Biochemist: Let's work through a minibinder of 89 residues, modelled against a MerR family transcriptional regulator from Actinocatenispora, and ask what each mutation does. The target chain, possibly one domain of the protein, is: MTELLDIAEVARRSGVSASALRFYERKGLLEADARHGLRRAYRPEVLARLARIRAAQTAGFTLRQIAEILADRPADAALRRLLRDQATTIDAQIERLTEIRDGLRHATTCRHQPLSTCPHFLAAGTDAHR
Biochemist: The starting binder is: MSIKEKFLELFERLIKVVKAMEKAAEEKKEEAKKKVGDNSELSNKIDLFFDKVDFAIFLVRDSVEDLFYSMAEEFGDFSDLDFDDLWDR

Co-folded model of the target and the binder:
């Protein structure tokens, strides 16, 4: 016998609102289990699928792209290219955030007053930094 | 016209408004994507933006549905009504 979760329990466990769950279902990213007769319920595996949807949105993928990523079929060359391109985009974001983090750490010991006179404080993208 | 018919007429009008929002969003998305042409980065940003617009419009739809069932419960003689059937008209 398979444990089934109603929409309120899925929302509670996943941290995703009931409205967002219905939206994902309308977009074809989720499917309720019809085995519960007149009431739609979800298998517990939906929680892992929701986590993957949310992670893919955080990674910057569109809902259409997420549907392709999660499709029940082998990855083809187009999908592998999509993933590689997004990883490259994320690499650029990591570099920018790293420079910001380093500038903030520097500011905790910087003696410049005001901090805007510090050549290392939030200077990413200026010639003073390079 | 019966109370039930007046009630259904109201919700048919609300549904038309939500559907008009969906249509307008799709038209604006297509217009924006035509302006950026083959630029895949900008086209992707447009898709991301309209994913958010689609969710906002869905929240309006969801609110209309909640109101529909709340009023159907209040009046008691609408237990055979299905919002999805009304929406699909």
């Amino acid at each position: 016998m398979t444990e089934l979760l109603d929409i309120a329990e899925v929302a509670r466990r996943s941290g995703v609102s009931a409205s967002a769950l219905r939206f994902y279902e309308r977009k074809g990213l989720l499917e309720a289990d019809a085995r519960h007769g007149l009431r739609r319920a979800y298998r517990p595996e939906v929680l892992a699928r929701l986590a993957r949807i949310r992670a893919a949105q955080t990674a910057g993928f569109t809902l259409r792209q997420i549907a392709e990523i999660l499709a029940d079929r082998p990855a083809d060359a187009a999908l592998r290219r999509l993933l590689r391109d997004q990883a490259t985009t994320i690499d650029a974001q990591i570099e920018r955030l790293t420079e910001i983090r380093d500038g903030l750490r520097h500011a905790t010991t910087c003696r410049h007053q005001p901090l805007s006179t510090c050549p290392h404080f939030l200077a990413a993208g200026t010639d003073a930094h390079r | 016209m019966s109370i039930k018919e007046k009630f259904l007429e109201l919700f048919e009008r609300l549904i038309k408004v939500v559907k008009a929002m969906e249509k307008a969003a799709e038209e604006k998305k297509e217009e924006a994507k035509k302006k950026v042409g083959d630029n895949s980065e900008l086209s992707n940003k447009i898709d991301l933006f309209f994913d958010k617009v689609d969710f906002a419009i869905f929240l309006v739809r969801d609110s209309v549905e909640d109101l529909f069932y709340s009023m159907a419960e209040e009046f008691g003689d609408f237990s055979d009504l299905d919002f999805d059937d009304l929406w699909d008209r």
Biochemist: How does it sit?

Structural biologist: Everything we'll say about structure and binding is computed; nothing here has been measured. In the model, the binder's second helix does most of the work. Its F55 lies against the target's A20 and F23, and its F58 covers the target's R22, F23 and R26. Binder acids surround that greasy centre: D54 pairs with the target's K27, D62 with R22, D47 with R64, and E22, from helix 1, with R26. At the target's 60–65 stretch, binder L48 rests on T62, D51 hydrogen-bonds to the backbone of L63, and N44 hydrogen-bonds to Q65. One oddity is binder R61, which sits close to the target's R26, like charge near like.

Biochemist: Start with D51G, F55Y and L59Y together. D51 and F55 make the contacts you just described, and L59 only grazes the target's S19. Would swapping the starting design for this variant improve our hit against the target?

Structural biologist: No, a large setback is predicted, so the starting design stays the best. The model no longer settles on a pose it trusts, so there are no new contacts to read. Glycine has no side chain to bond with the L63 backbone, which may contribute, but the three mutations can't be separated.

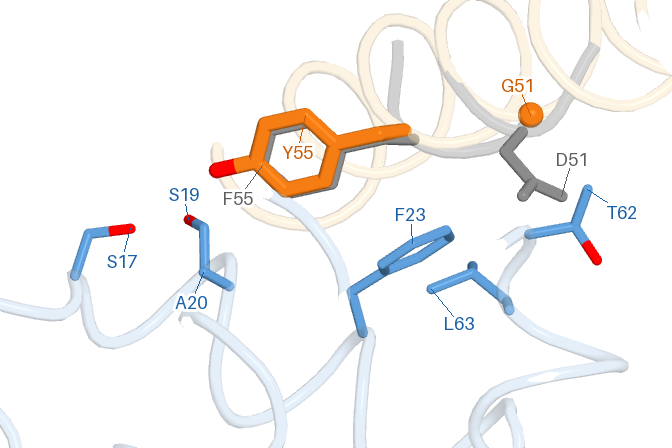
Binder mutations F55Y and D51G, with target residues S19, A20, F23, T62 and L63; the old side chains are gray, the new ones orange and the target's residues blue. Each close-up shows one of several predicted models, with close polar atoms joined by dashes; the description keeps to bonds found in a majority of the models.

Biochemist: Next, E22D, D47E, L48K and D54W. Three of those old residues are acids paired with target R26, R64 and K27, and L48 rests on T62. Should I expect this set to leave binding intact, or change it?

Structural biologist: Change it, much for the worse, by prediction. Again no dependable pose comes out. One plausible factor is that D54W gives up the negative charge facing the target's K27, though any of the four could be involved. The starting design remains the reference.

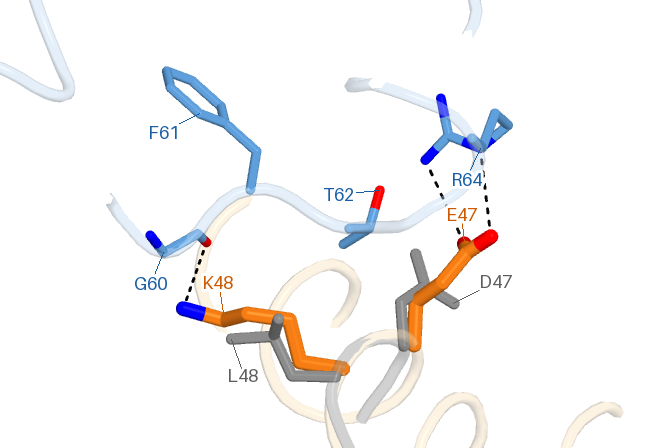
Binder mutations L48K and D47E, near target residues G60, F61, T62 and R64.

Biochemist: Now a single mutation, F58E. The phenylalanine covers target R22, F23 and R26. Should F58E be considered a gain-of-binding variant?

Structural biologist: No, it is predicted to lose binding, and the starting design is kept. E58 still rests against the target's F23 and gains a salt bridge with R26, but contact with R22 is gone. The new charge pair apparently doesn't repay the lost aromatic surface, at least in this design.

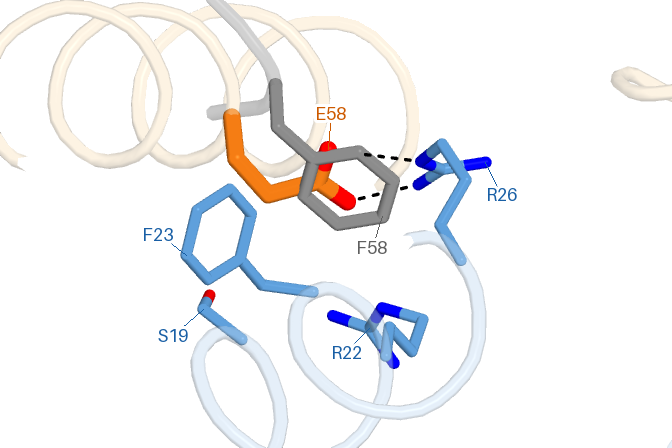
Binder mutation F58E, with target residues S19, R22, F23 and R26.

Biochemist: Take E22M, F55V, R61D and D62T. E22 pairs with target R26, F55 lies on A20 and F23, R61 sits near R26, and D62 both hydrogen-bonds to S19 and pairs with R22. After these, how well does the binder bind?

Structural biologist: Probably far less well than before, so it is not carried forward. The predicted pose itself shifts. M22 lies against the target's R26 and bonds to it through its own backbone, D61 reaches S19 and pairs with R22, and T62 keeps a hydrogen bond to S19. V55, however, only brushes F23. Valine's smaller side chain may leave that spot underfilled, but with four mutations and a moved binder, that is only one candidate.

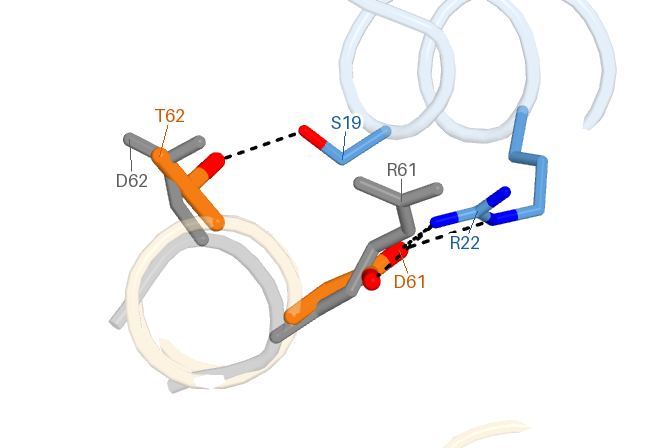
Binder mutations D62T and R61D, with the old binder laid onto the new pose and target residues S19 and R22 drawn.

Biochemist: S63A is quieter. S63 has no steady contact with the target. Would swapping in S63A improve our hit?

Structural biologist: No, it's a lateral move in the predictions, and the starting design stays in place. A63 makes no steady contact either, which fits a position that faces away from the interface.

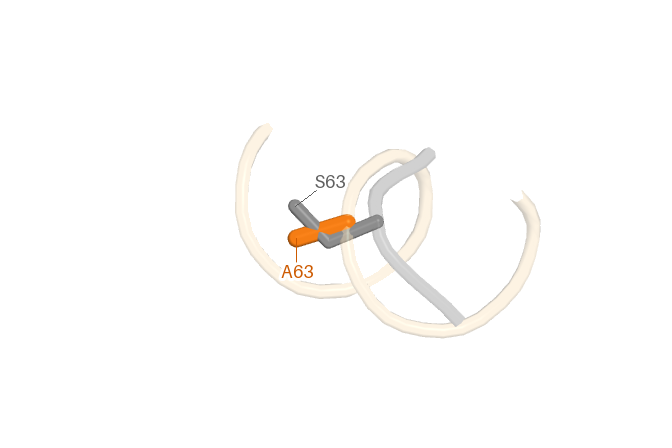
Binder mutation S63A, with no target residue close enough to be drawn.

Biochemist: D51L, F55I and F58Y come together. The old residues bond to the L63 backbone, lie on A20 and F23, and cover R22, F23 and R26. Does this leave binding to the target intact, or change it?

Structural biologist: It changes it, and the predicted loss is large; the best design so far is still the starting one. The model finds no pose it can stand behind. Leucine can't form the side-chain hydrogen bond that D51 makes, which may matter, but the blame can't be assigned within the trio.

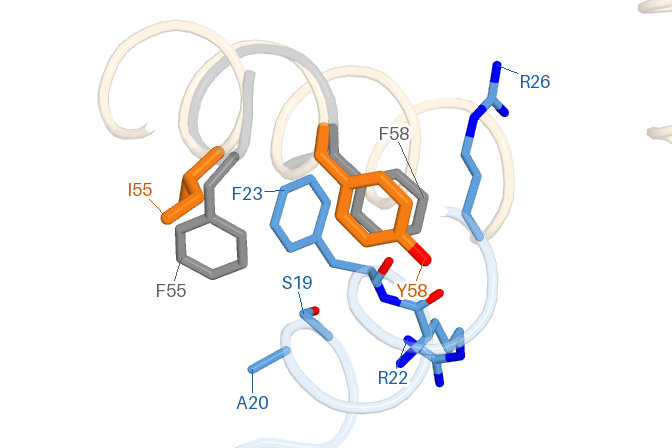
Binder mutations F58Y and F55I, with the variant laid onto the earlier design's pose and target residues S19, A20, R22, F23 and R26 drawn.

Biochemist: L48N, on its own. The leucine rests on the target's T62. Is it a gain-of-binding variant?

Structural biologist: No, the prediction is a loss of binding, and L48 stays. N48 picks up a hydrogen bond to the backbone of the target's G60 but gives up the contact with T62. Since this mutation stands alone, the inference is cleaner: greasy contact seems worth more here than the extra polar bond.

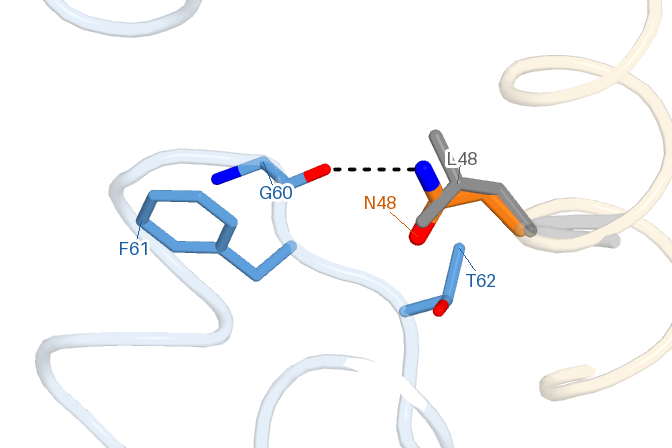
Binder mutation L48N, with target residues G60, F61 and T62.

Biochemist: Then D47N, L48F, F55N and L59I. D47 touches T62 and pairs with R64, L48 rests on T62, F55 lies on A20 and F23, and L59 grazes S19. How well does this binder bind?

Structural biologist: Probably much less well than the starting design, which is retained. The pose changes. N47, F48 and I59 have no steady contact with the target, while N55 now sits against T62 and hydrogen-bonds to the backbone of L63. Asparagine is a poor stand-in for phenylalanine's greasy surface, a likely part of the problem, though not an isolated one.

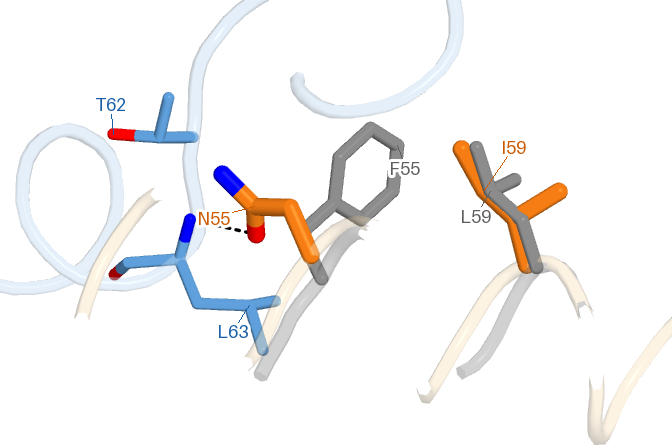
Binder mutations F55N and L59I, with the old binder laid onto the new pose and target residues T62 and L63 drawn.

Biochemist: E22A removes the helix 1 acid that pairs with the target's R26. Would that swap improve our hit?

Structural biologist: No, but it isn't predicted to hurt either: it comes out about even, and the starting design is kept. A22 has no steady contact with the target. That salt bridge looks dispensable, perhaps because other binder acids lie near the same arginines.

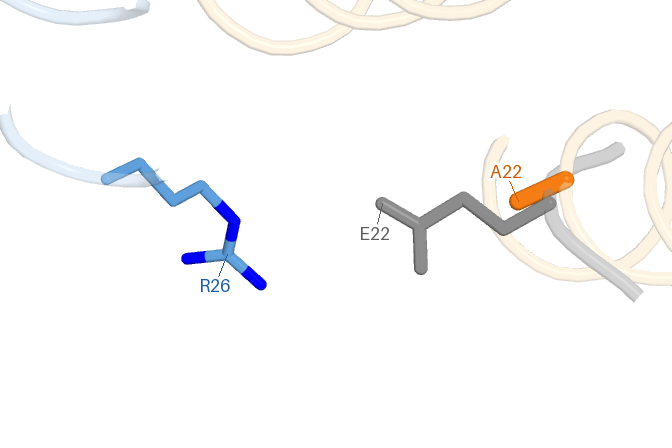
Binder mutation E22A, with target residue R26.

Biochemist: N44Q adds one methylene to a side chain that hydrogen-bonds to the target's Q65. Should I expect binding to stay intact, or change?

Structural biologist: Change, for the better, according to the model, and N44Q becomes the best design so far. Q44 keeps the bond to Q65 and adds one to the backbone of G60. The longer amide probably reaches both, and because the mutation is alone, the gain is its own.

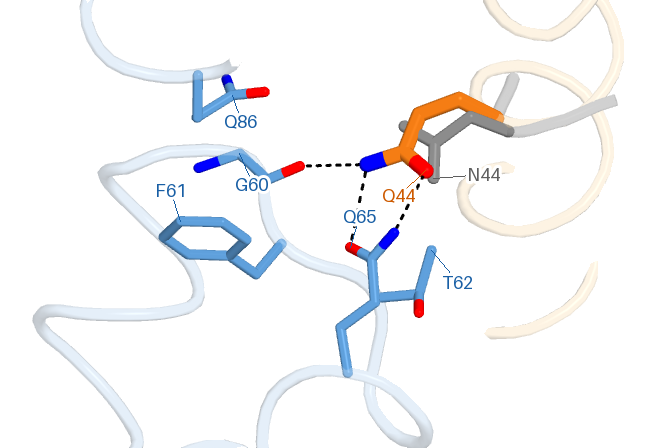
Binder mutation N44Q, with target residues G60, F61, T62, Q65 and Q86.

Biochemist: On top of N44Q, try D47S, D51E, R61I and Y69Q. In this design D47 touches T62, D51 bonds to the L63 backbone, R61 is near R26, and Y69 grazes L38. Does the set gain binding?

Structural biologist: No, it is predicted to lose a great deal, and the N44Q design stands. No reliable pose emerges. D51E keeps the charge but lengthens the side chain, which may not suit the close contact at L63; the other three mutations are equally open to suspicion.

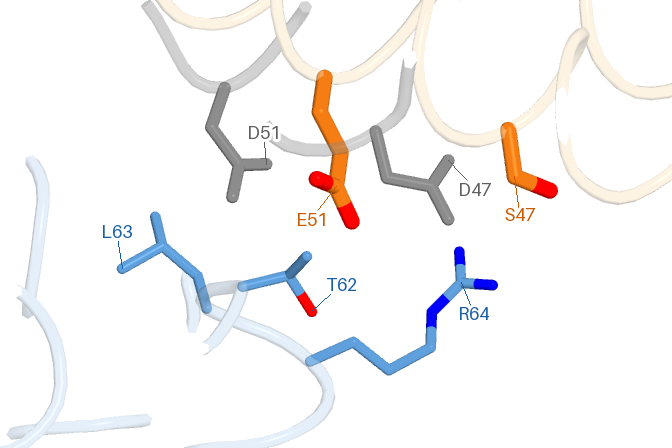
Binder mutations D51E and D47S, with target residues T62, L63 and R64.

Biochemist: A related set is L48S, D51I, R61E and Y69V, touching the same T62, L63, R26 and L38 neighbourhoods. After those, how well does it bind?

Structural biologist: Probably far worse than the N44Q design, which remains the one to beat. The pose is again not trustworthy. L48S trades a greasy side chain for a small polar one, in line with what L48N showed alone, but that needn't be the whole story.

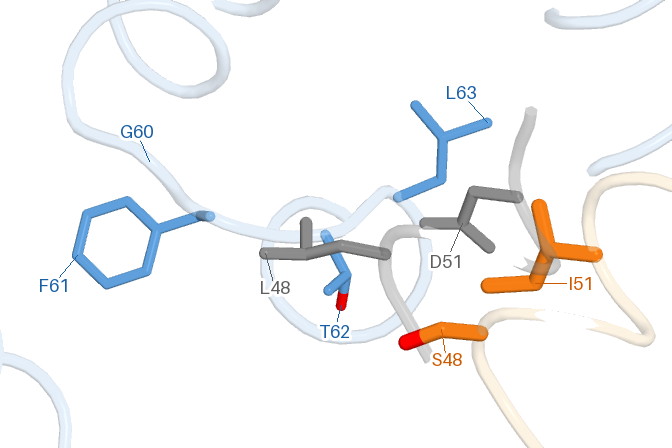
Binder mutations D51I and L48S, with target residues G60, F61, T62 and L63.

Biochemist: Now K33L, E41I, D47E and W87F. In the N44Q design, only D47 of these has a steady target contact, with T62. Would this variant improve our hit?

Structural biologist: Yes, an improvement is predicted, and all four mutations are carried forward. E47 keeps T62 and also pairs with the target's R64, F87 lies against R26, and the unchanged Q44 gains a bond to Q86. L33 and I41 touch nothing steadily. The longer acid may hold R64 more readily, but the credit belongs to the group.

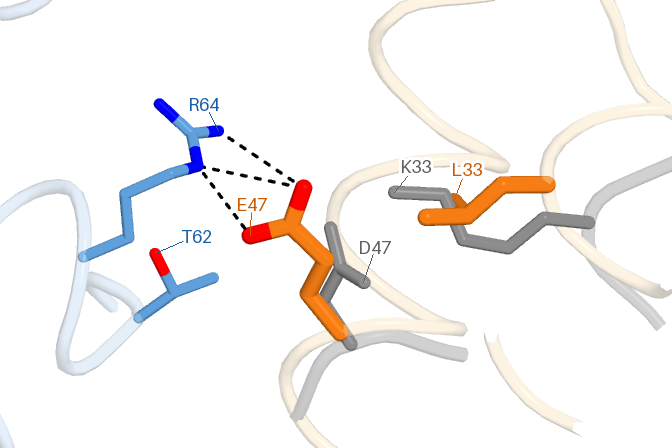
Binder mutations D47E and K33L, with target residues T62 and R64.

Biochemist: From that new best, K35A, F58S and L86M. F58 covers R22, F23 and R26; K35 and L86 have no steady target contact. Is binding left intact, or changed?

Structural biologist: Changed, for the worse, by prediction, so none of the three is kept. S58 still touches F23 and hydrogen-bonds to R26. Nearby, binder R61 now lies against R26, and D62 pairs with R26 but loses its bond to S19. These contacts alone don't explain the drop.

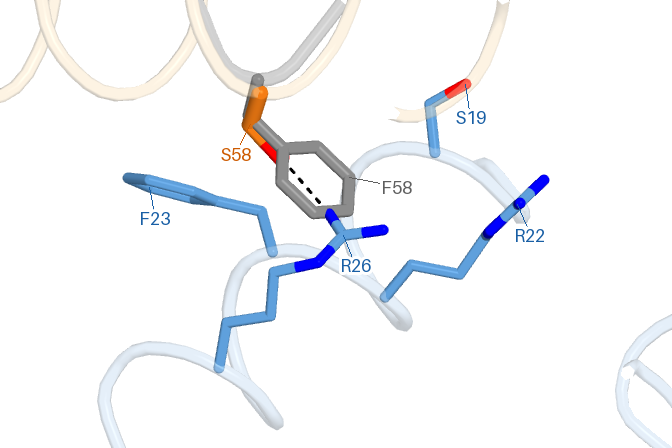
Binder mutation F58S, with target residues S19, R22, F23 and R26.

Biochemist: F58S returns with different partners, A56K and E73D, neither old residue having a steady target contact. Does this version gain binding?

Structural biologist: Yes, a gain is predicted, and this becomes the best design so far. S58 makes the same contacts as in the last variant, and R61 and D62 shift in the same way; in addition, F55 now reaches S19. K56 and D73 don't steadily touch the target. So F58S can sit in a better or a worse design, and the contacts don't show clearly why its company matters.

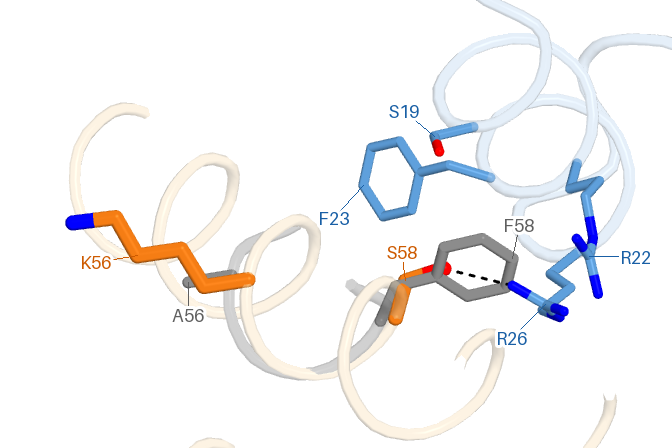
Binder mutations F58S and A56K, with target residues S19, R22, F23 and R26.

Biochemist: Then E47N, D54E and F55M. E47 touches T62 and pairs with R64, D54 touches F23 and pairs with K27, and F55 lies on S19, A20 and F23. How well does this one bind?

Structural biologist: Probably far less well than the best design so far, which is left unchanged. E54 and M55 keep their predecessors' contacts, but N47 touches only T62, and Q44 loses Q86. Losing the negative charge opposite R64 is a reasonable suspect, yet the surviving contacts make so large a drop hard to explain fully.

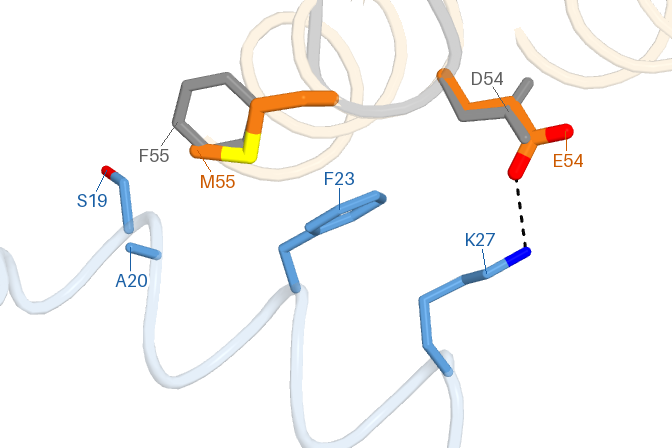
Binder mutations F55M and D54E, with target residues S19, A20, F23 and K27.

Biochemist: So where does that leave us?

Structural biologist: The overall best carries N44Q, then K33L, E41I, D47E and W87F, then A56K, F58S and E73D. It is predicted to bind far better than the starting design, with a confidently modelled interface. Its sequence is: MSIKEKFLELFERLIKVVKAMEKAAEEKKEEALKKVGDNSILSQKIELFFDKVDFKISLVRDSVEDLFYSMADEFGDFSDLDFDDLFDR

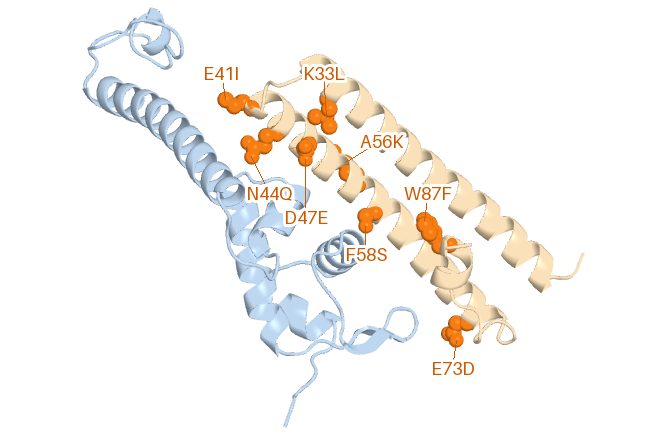
The whole final complex, with the target in pale blue, the binder in pale orange, and the side chains that differ from the start shown as orange spheres.

Biochemist: What does this target want from a binder?

Structural biologist: The predictions favor one helix that combines a greasy strip with well-placed acids. At 44, they favor glutamine, long enough to bond with the target's G60 backbone, Q65 and Q86. At 48, keep leucine against T62; asparagine alone costs binding. At 55, keep phenylalanine over S19, A20 and F23: tyrosine, valine, isoleucine, asparagine and methionine all appear only in much weaker variants, though always with other mutations.

The target's basic residues call for acids. Glutamate at 47 pairs with R64, aspartate at 54 with K27, and D62, E65 and D66 gather around R22 and R26, while D84 pairs with R35. Keep aspartate at 51 for the L63 backbone; glycine, leucine, glutamate and isoleucine all sit in failing sets, so that advice is sensible but not isolated.

Biochemist: And where is there freedom, or danger?

Structural biologist: Positions 22 and 63 tolerate alanine. At 58, glutamate alone hurts, while serine depends on what accompanies it. R61 looks awkward beside R26, yet every set replacing it does badly, so leave it, and likewise Y69 beside G37 and L38. Above all, avoid stripping acids from the basic patches, putting polar groups where L48 sits, or changing several contact residues at once, which in these predictions often costs the pose itself.